Interviewer: The target is a DUF7793 domain-containing protein from Saprospira, possibly a single domain of it: MAKKIDEFGQLEYWLLDNGILEIRTVGDKNKSKEISLEEIAYGVEVQQRLLEEEQQKIILLAEMSSMSKLSKSAKDFLKTEEGRKLNDFTLANALLVSNAFSRMLGNMLVGIVKSDYPVRIFSDREEAMKWLLSFRRP

The starting minibinder is: MSPETREQVEALRRAERAFRRRIVRRILEEAAANPGMTRRQVRRKLRRRLRRLRERYARMIRAVERAQ

Backbone model:
Amino acid sequence: MAKKIDEFGQLEYWLLDNGILEIRTVGDKNKSKEISLEEIAYGVEVQQRLLEEEQQKIILLAEMSSMSKLSKSAKDFLKTEEGRKLNDFTLANALLVSNAFSRMLGNMLVGIVKSDYPVRIFSDREEAMKWLLSFRRP
Amino acid sequence: MSPETREQVEALRRAERAFRRRIVRRILEEAAANPGMTRRQVRRKLRRRLRRLRERYARMIRAVERAQ
Repeated sequence: MAKKIDEFGQLEYWLLDNGILEIRTVGDKNKSKEISLEEIAYGVEVQQRLLEEEQQKIILLAEMSSMSKLSKSAKDFLKTEEGRKLNDFTLANALLVSNAFSRMLGNMLVGIVKSDYPVRIFSDREEAMKWLLSFRRP
Repeated sequence: MSPETREQVEALRRAERAFRRRIVRRILEEAAANPGMTRRQVRRKLRRRLRRLRERYARMIRAVERAQ
């Protein structure tokens, strides 16, 4: 069972029973979507809140199949020192993509965000979740 | 300040306002669920949480401005 813990703009934040935080895009999956700076910034607050509540770094599943690009403002912010600190909350990040556009965005994100944690692109949801859970070694 | 930087600052302010409303809602819901919580305790918790949010967003805004 999953619980929606927040939403803002075109993004929903779901906490899954297995402890994964999933970011879902809402709306028509046949349309490419641009992610804005304000959506990125709001997500920082959601992730920081979850870190404080759970007292452990986040395993993150980013469902990106309907996303194709970042706004210029969002890209520029992610390159700043404050933007790079966004990843201090994260233990691992799986980027779930289903098409060439979302894969290109995933590759761009990996290149823009220099992270100290594993980031990996997947096309299969179950494989992504299995990989993320391996970081929570029972 | 360049027009691009102004747009970035405004985007951060919009996000801050949205999250501010969520903090207020959460604290009021907590107060409603806890009849032992006084109005003074609610105000103190609210002021503390909103100050922390404001300070965090101020750092983000400065980071955007320094990237000029």

Designer: Every structure and binding outcome here is a prediction from a modeled interface, not a measurement.

Interviewer: The first candidate is R22W, in the binder's first helix. What does the arginine touch?

Designer: The starting design has no reliable placement on the target, so I can't assign it partners. With tryptophan, predicted binding is reduced. Trading a flexible positive charge for a bulky ring leaves the placement uncertain, and the start remains the parent sequence.

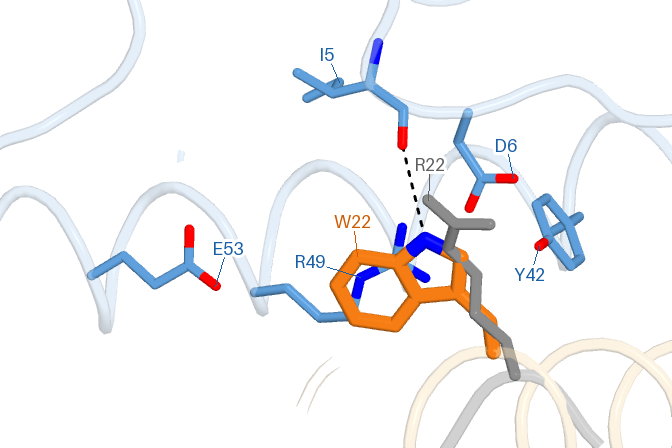
R22W near target I5, D6, Y42, R49 and E53, with the old side chain gray, the new one orange and target residues blue. Only one of the repeated predictions is pictured each time, with dashes for its possible hydrogen bonds; a bond that most other predictions lack is treated as absent in the text.

Interviewer: What about A18W and R22N in the first helix, with R59N and R66L in the second?

Designer: None of the original residues has known contacts. Predicted affinity decreases, and the binder still doesn't settle. The set removes three positive charges and adds a large ring, but I can't separate those effects.

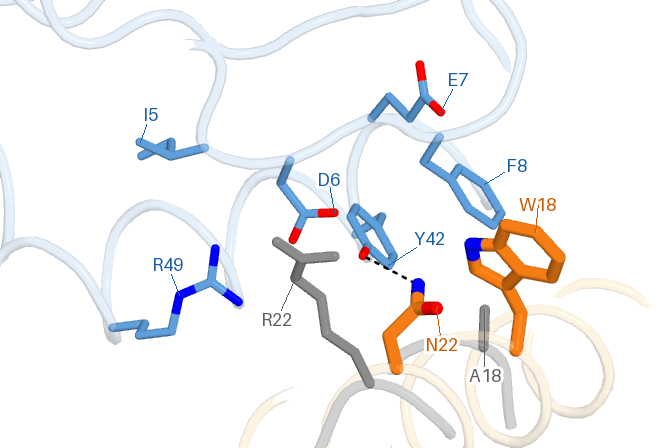
R22N and A18W with target I5, D6, E7, F8, Y42 and R49.

Interviewer: And L12H, in the first helix?

Designer: The leucine's partners are likewise undefined. This candidate is less likely to bind, by the model. Histidine is more polar, which might matter, but no dependable contacts explain the result.

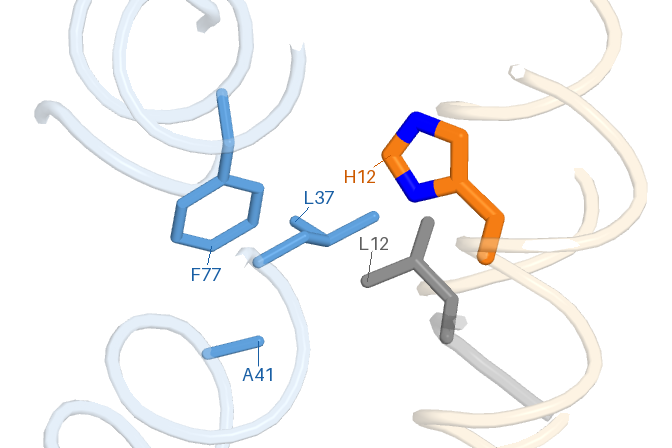
L12H with target L37, A41 and F77.

Interviewer: Back at binder position 22, how does R22Y fare?

Designer: Starting from the same unplaced arginine, the predicted effect is negative. Tyrosine gives no trustworthy arrangement either. Both aromatic replacements lose the charge, so I suspect it is useful.

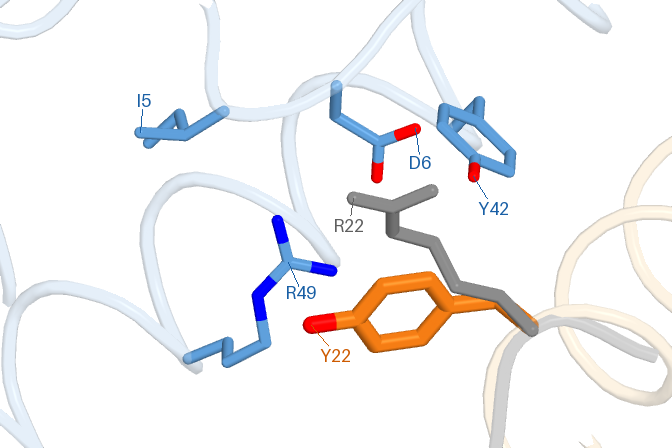
R22Y with target I5, D6, Y42 and R49.

Interviewer: What does A15Y do in the first helix?

Designer: I can't say what the alanine touches. The mutation is predicted to destabilize the complex. There may be too little room for a ring, though the binder's location remains too doubtful to tell.

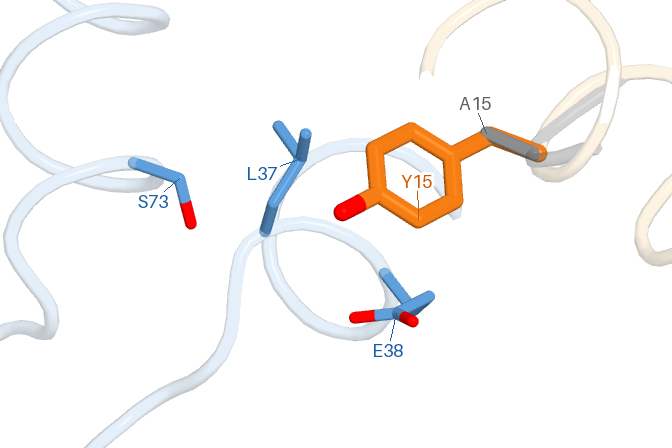
A15Y with target L37, E38 and S73, the old binder overlaid on the new pose.

Interviewer: L53E puts an acid in the second helix. What happens?

Designer: The leucine has no established partner, and predicted binding is essentially unchanged. The glutamate finds no clear partner either, so the parent sequence stays.

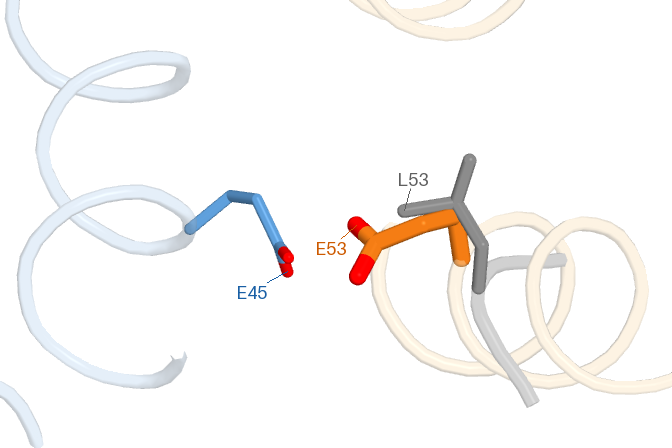
L53E with target E45.

Interviewer: And an acid in the first helix, A18D?

Designer: This alanine's surroundings are also unresolved. Predicted affinity decreases, again without a settled complex. Aspartate is generally poor within a helix and costly to bury, and either could contribute.

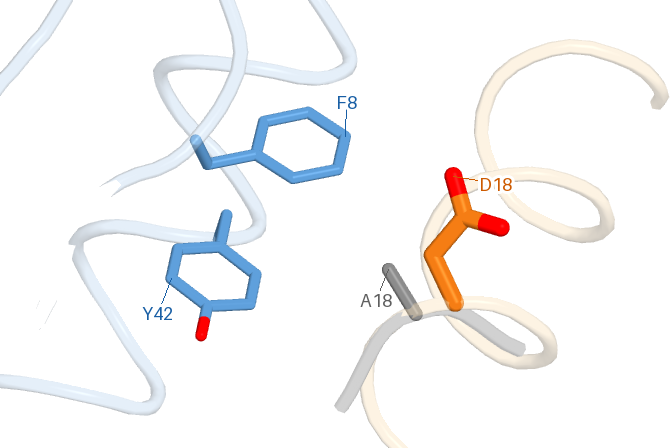
A18D with target F8 and Y42.

Interviewer: The next candidate combines R14Q in the first helix with L53A, R56W and A63V in the second.

Designer: None of the old side chains can be placed against the target. Together, the mutations reduce predicted binding. Two arginines disappear, but with no credible interface I can't blame any particular change.

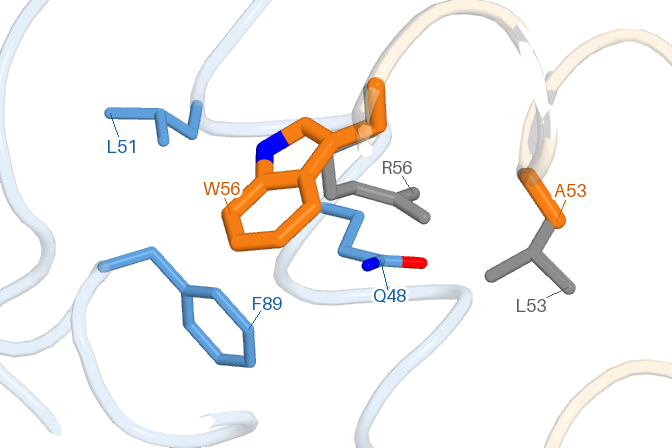
R56W and L53A with target Q48, L51 and F89, the old binder overlaid on the new pose.

Interviewer: What if the leucine at binder position 12 shrinks, as L12A?

Designer: Its contacts are still unknown. The predicted effect is negative, and the placement stays ambiguous. Since histidine also does worse, this position may need a sizable hydrophobic side chain.

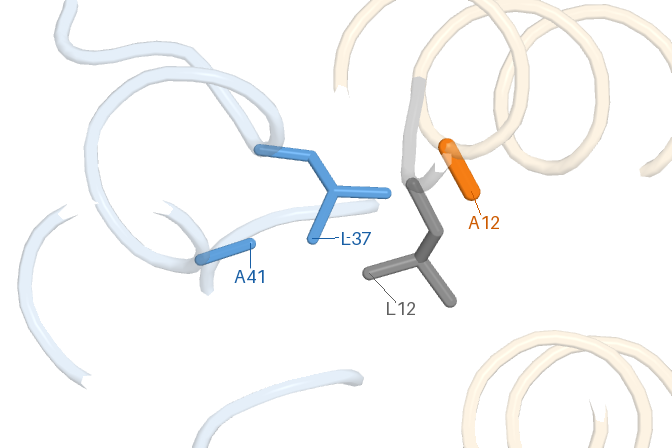
L12A with target L37 and A41.

Interviewer: What about M60K, in the second helix?

Designer: The methionine has no identifiable partners. Predicted binding is greatly improved, and the binder now takes a well-defined position. The lysine forms a salt bridge with the target's E45 and rests against its F77 and E82. Lysine probably suits this spot because its hydrocarbon stem can pack as methionine would, while its charged tip pairs with an acid. This candidate becomes the parent sequence.

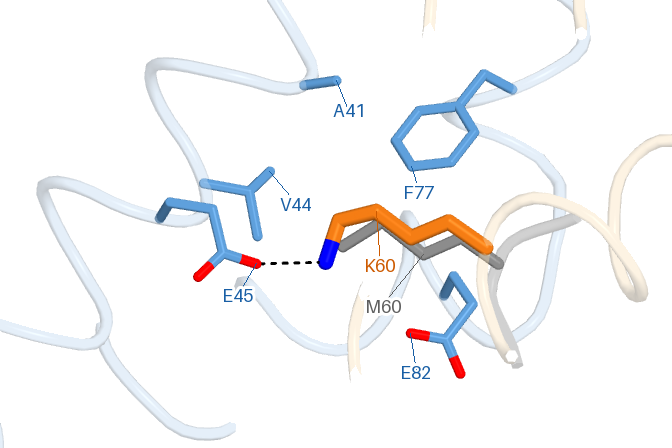
M60K with target A41, V44, E45, F77 and E82.

Interviewer: On that background, take R14F, F19L, I23V and R66M.

Designer: The binder's R14 lies against target E38 and forms a salt bridge with it, while F19 nestles among target Y42, E45 and V46. I23 has no lasting contact, and R66 just grazes target E81. Predicted affinity decreases sharply, and the defined placement is lost. Removing the salt bridge and reshaping position 19 are plausible causes, but neither is isolated. The M60K parent sequence stays.

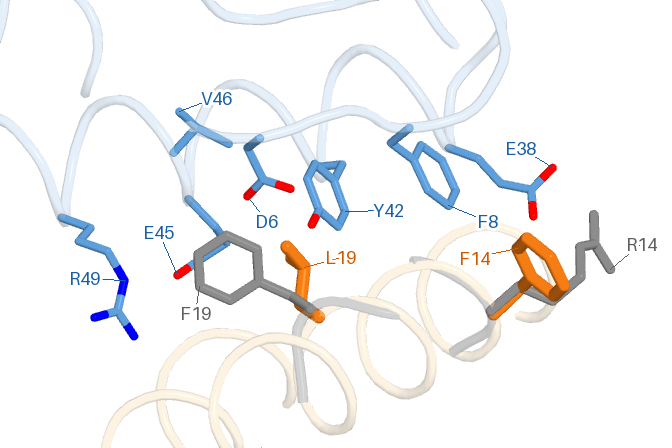
F19L and R14F with target F8, E38, Y42, E45 and V46, the variant overlaid on the earlier design's pose.

Interviewer: How about A15L, A18D, F19Y and R22K, all in the first helix?

Designer: A15 sits against target E38, A18 against target F8 and Y42, and F19 against target Y42, E45 and V46. R22 lies along target D6, forms salt bridges with D6 and E7, and hydrogen-bonds to the E7 backbone. The set is predicted to destabilize the complex severely, and no convincing arrangement survives. Crowding at the alanine sites could contribute, and A18D is already predicted to be unfavorable alone. Lysine may also fail to reproduce arginine's network.

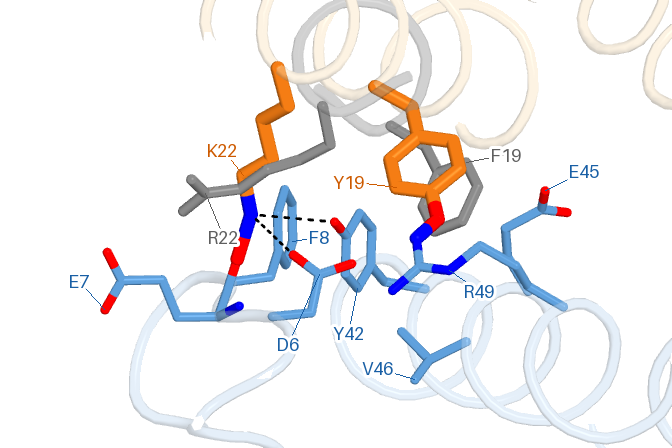
F19Y and R22K with target D6, E7, F8, Y42, E45, V46 and R49.

Interviewer: Next come E4F and I23F in the first helix, with R49K and R56V in the second.

Designer: The binder's E4 pairs with target K72, though it also lies near the like-charged D76. Binder I23 and R49 make no persistent contact. R56 runs along target E45 and Q48, with a salt bridge to E45. This candidate is far less likely to bind, by the model.

The new F4 only brushes target K72 and S73, V56 hardly reaches target E45 and E82, and F23 and K49 stay unengaged. Binder K60 gains packing against target E45, but binder R14, R22 and L53 lose theirs against target E38, D6 and E45, respectively. The salt bridges lost at positions 4 and 56 may account for much of the drop, so the parent sequence stays.

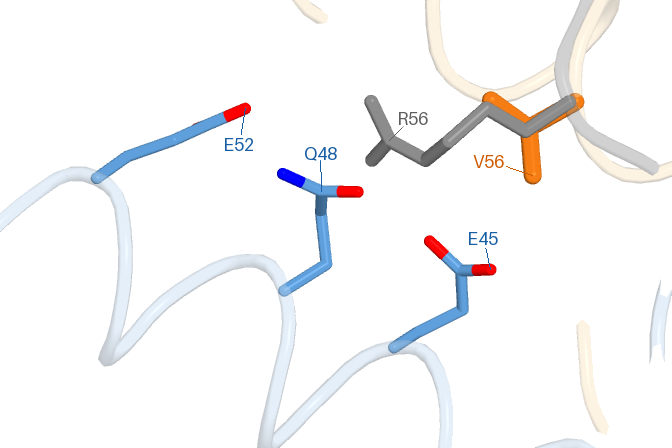
R56V with target E45, Q48 and E52.

Interviewer: What does A18S do on its own?

Designer: The alanine's methyl group meets target F8 and Y42. With serine, predicted binding is reduced. It touches the same rings, and binder R56 even gains a salt bridge to target E52, so lost contacts don't explain it. My inference is that a hydroxyl suits this aromatic patch less well than a plain methyl.

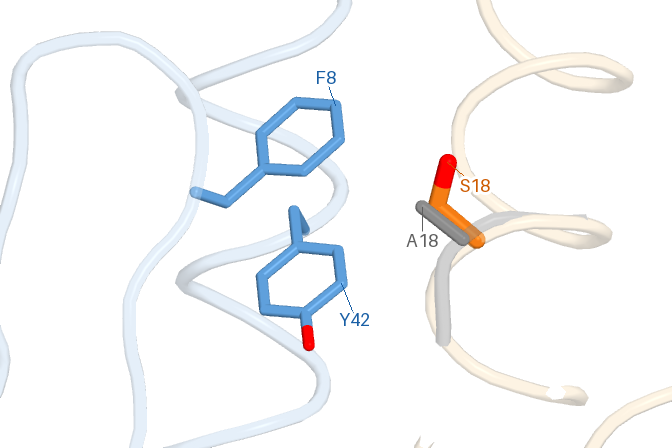
A18S with target F8 and Y42.

Interviewer: And R14W alone?

Designer: That arginine provides both packing and a salt bridge to target E38. The predicted effect is strongly negative, and the model can no longer place the binder with confidence. Tryptophan offers surface but no charge, so the ion pair probably matters. That also fits the unfavorable sets containing R14Q and R14F.

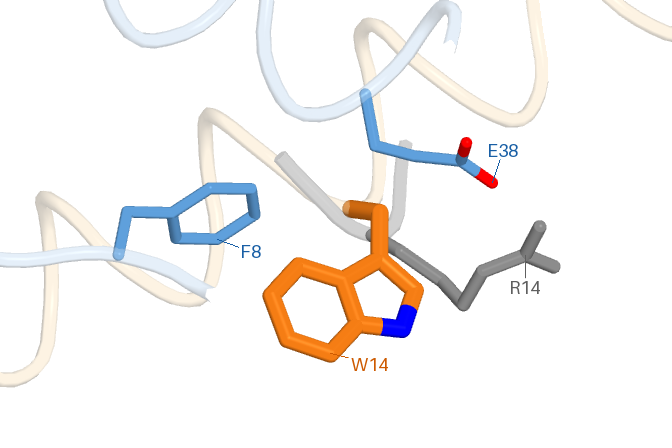
R14W with target F8 and E38.

Interviewer: What about F19M?

Designer: The phenylalanine is set against target Y42, E45 and V46. Predicted affinity increases, and methionine keeps the same neighbors. Elsewhere, binder A15 gains contact with target F8, and K60 with target A41 and E45. Binder A11, R14 and A18 lose packing against target L37, E38 and Y42, respectively.

A flexible, unbranched side chain may let the helices seat more comfortably. Leucine and tyrosine appear here only alongside other mutations, so their own effects are unknown. F19M joins M60K in the parent sequence.

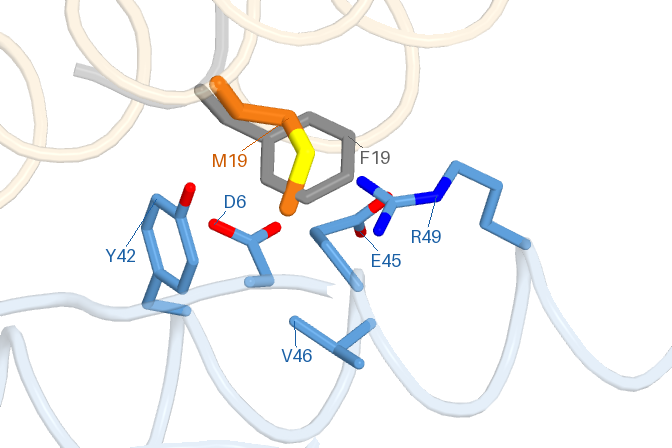
F19M with target D6, Y42, E45, V46 and R49.

Interviewer: Now consider R26D in the first helix, with R52K, L53S and Y57F in the second.

Designer: Binder R26 hydrogen-bonds to the backbone of target I5 and pairs with target E53, but it also presses against the target's positively charged R49. Binder R52 has no regular partner, while L53 and Y57 both lean on target E45. The combination is predicted to stabilize the complex, and it becomes the parent sequence.

D26 now forms a salt bridge with target R49. K52 stays free, S53 scarcely touches target E45, and F57 keeps its contact there. Binder A18 regains target Y42, M19 exchanges target V46 for R49, and R56 adds a salt bridge to target E52. Binder A15 loses target F8, and K60 loses its packing against target E45. Turning repulsion into attraction at position 26 is an appealing explanation, but no candidate tests it alone.

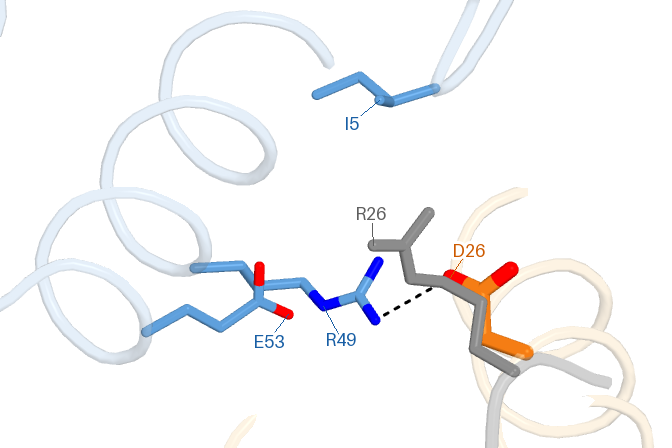
R26D with target I5, R49 and E53.

Interviewer: Which design comes out best overall?

Designer: That one, carrying F19M, R26D, R52K, L53S, Y57F and M60K. Its predicted binding is greatly improved over the start, and its interface is modeled with confidence. The sequence is: MSPETREQVEALRRAERAMRRRIVRDILEEAAANPGMTRRQVRRKLRRRLRKSRERFARKIRAVERAQ

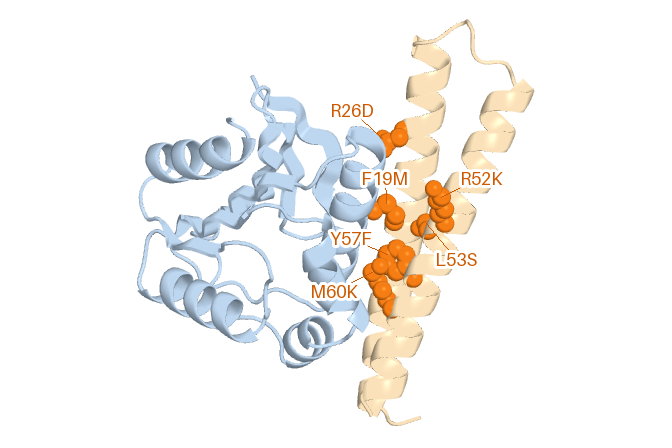
The whole final complex, with the target pale blue, the binder pale orange and side chains that differ from the start as orange spheres.

Interviewer: So what does this target want from a binder?

Designer: The predictions favor long, positively charged side chains facing its acids. The clearest case is lysine at binder position 60, which pairs with target E45 while packing against target A41, V44, F77 and E82. Binder arginines extend the pattern: R14 pairs with target E38, R22 with D6, R56 with E45 and E52, and R59 with E82. Opposite the target's basic R49, aspartate at binder position 26 looks suitable, though the evidence comes from a combined change.

Between the charges, the predictions favor modest hydrophobic packing. That means binder L12 against target L37, A15 against target E38 and Y42, A18 against target F8 and Y42, and a flexible M19 against target Y42, E45 and R49. They argue against aromatic replacements for R14 or R22, a smaller or more polar residue at 12, a bulky ring at 15, and polar or acidic side chains at 18.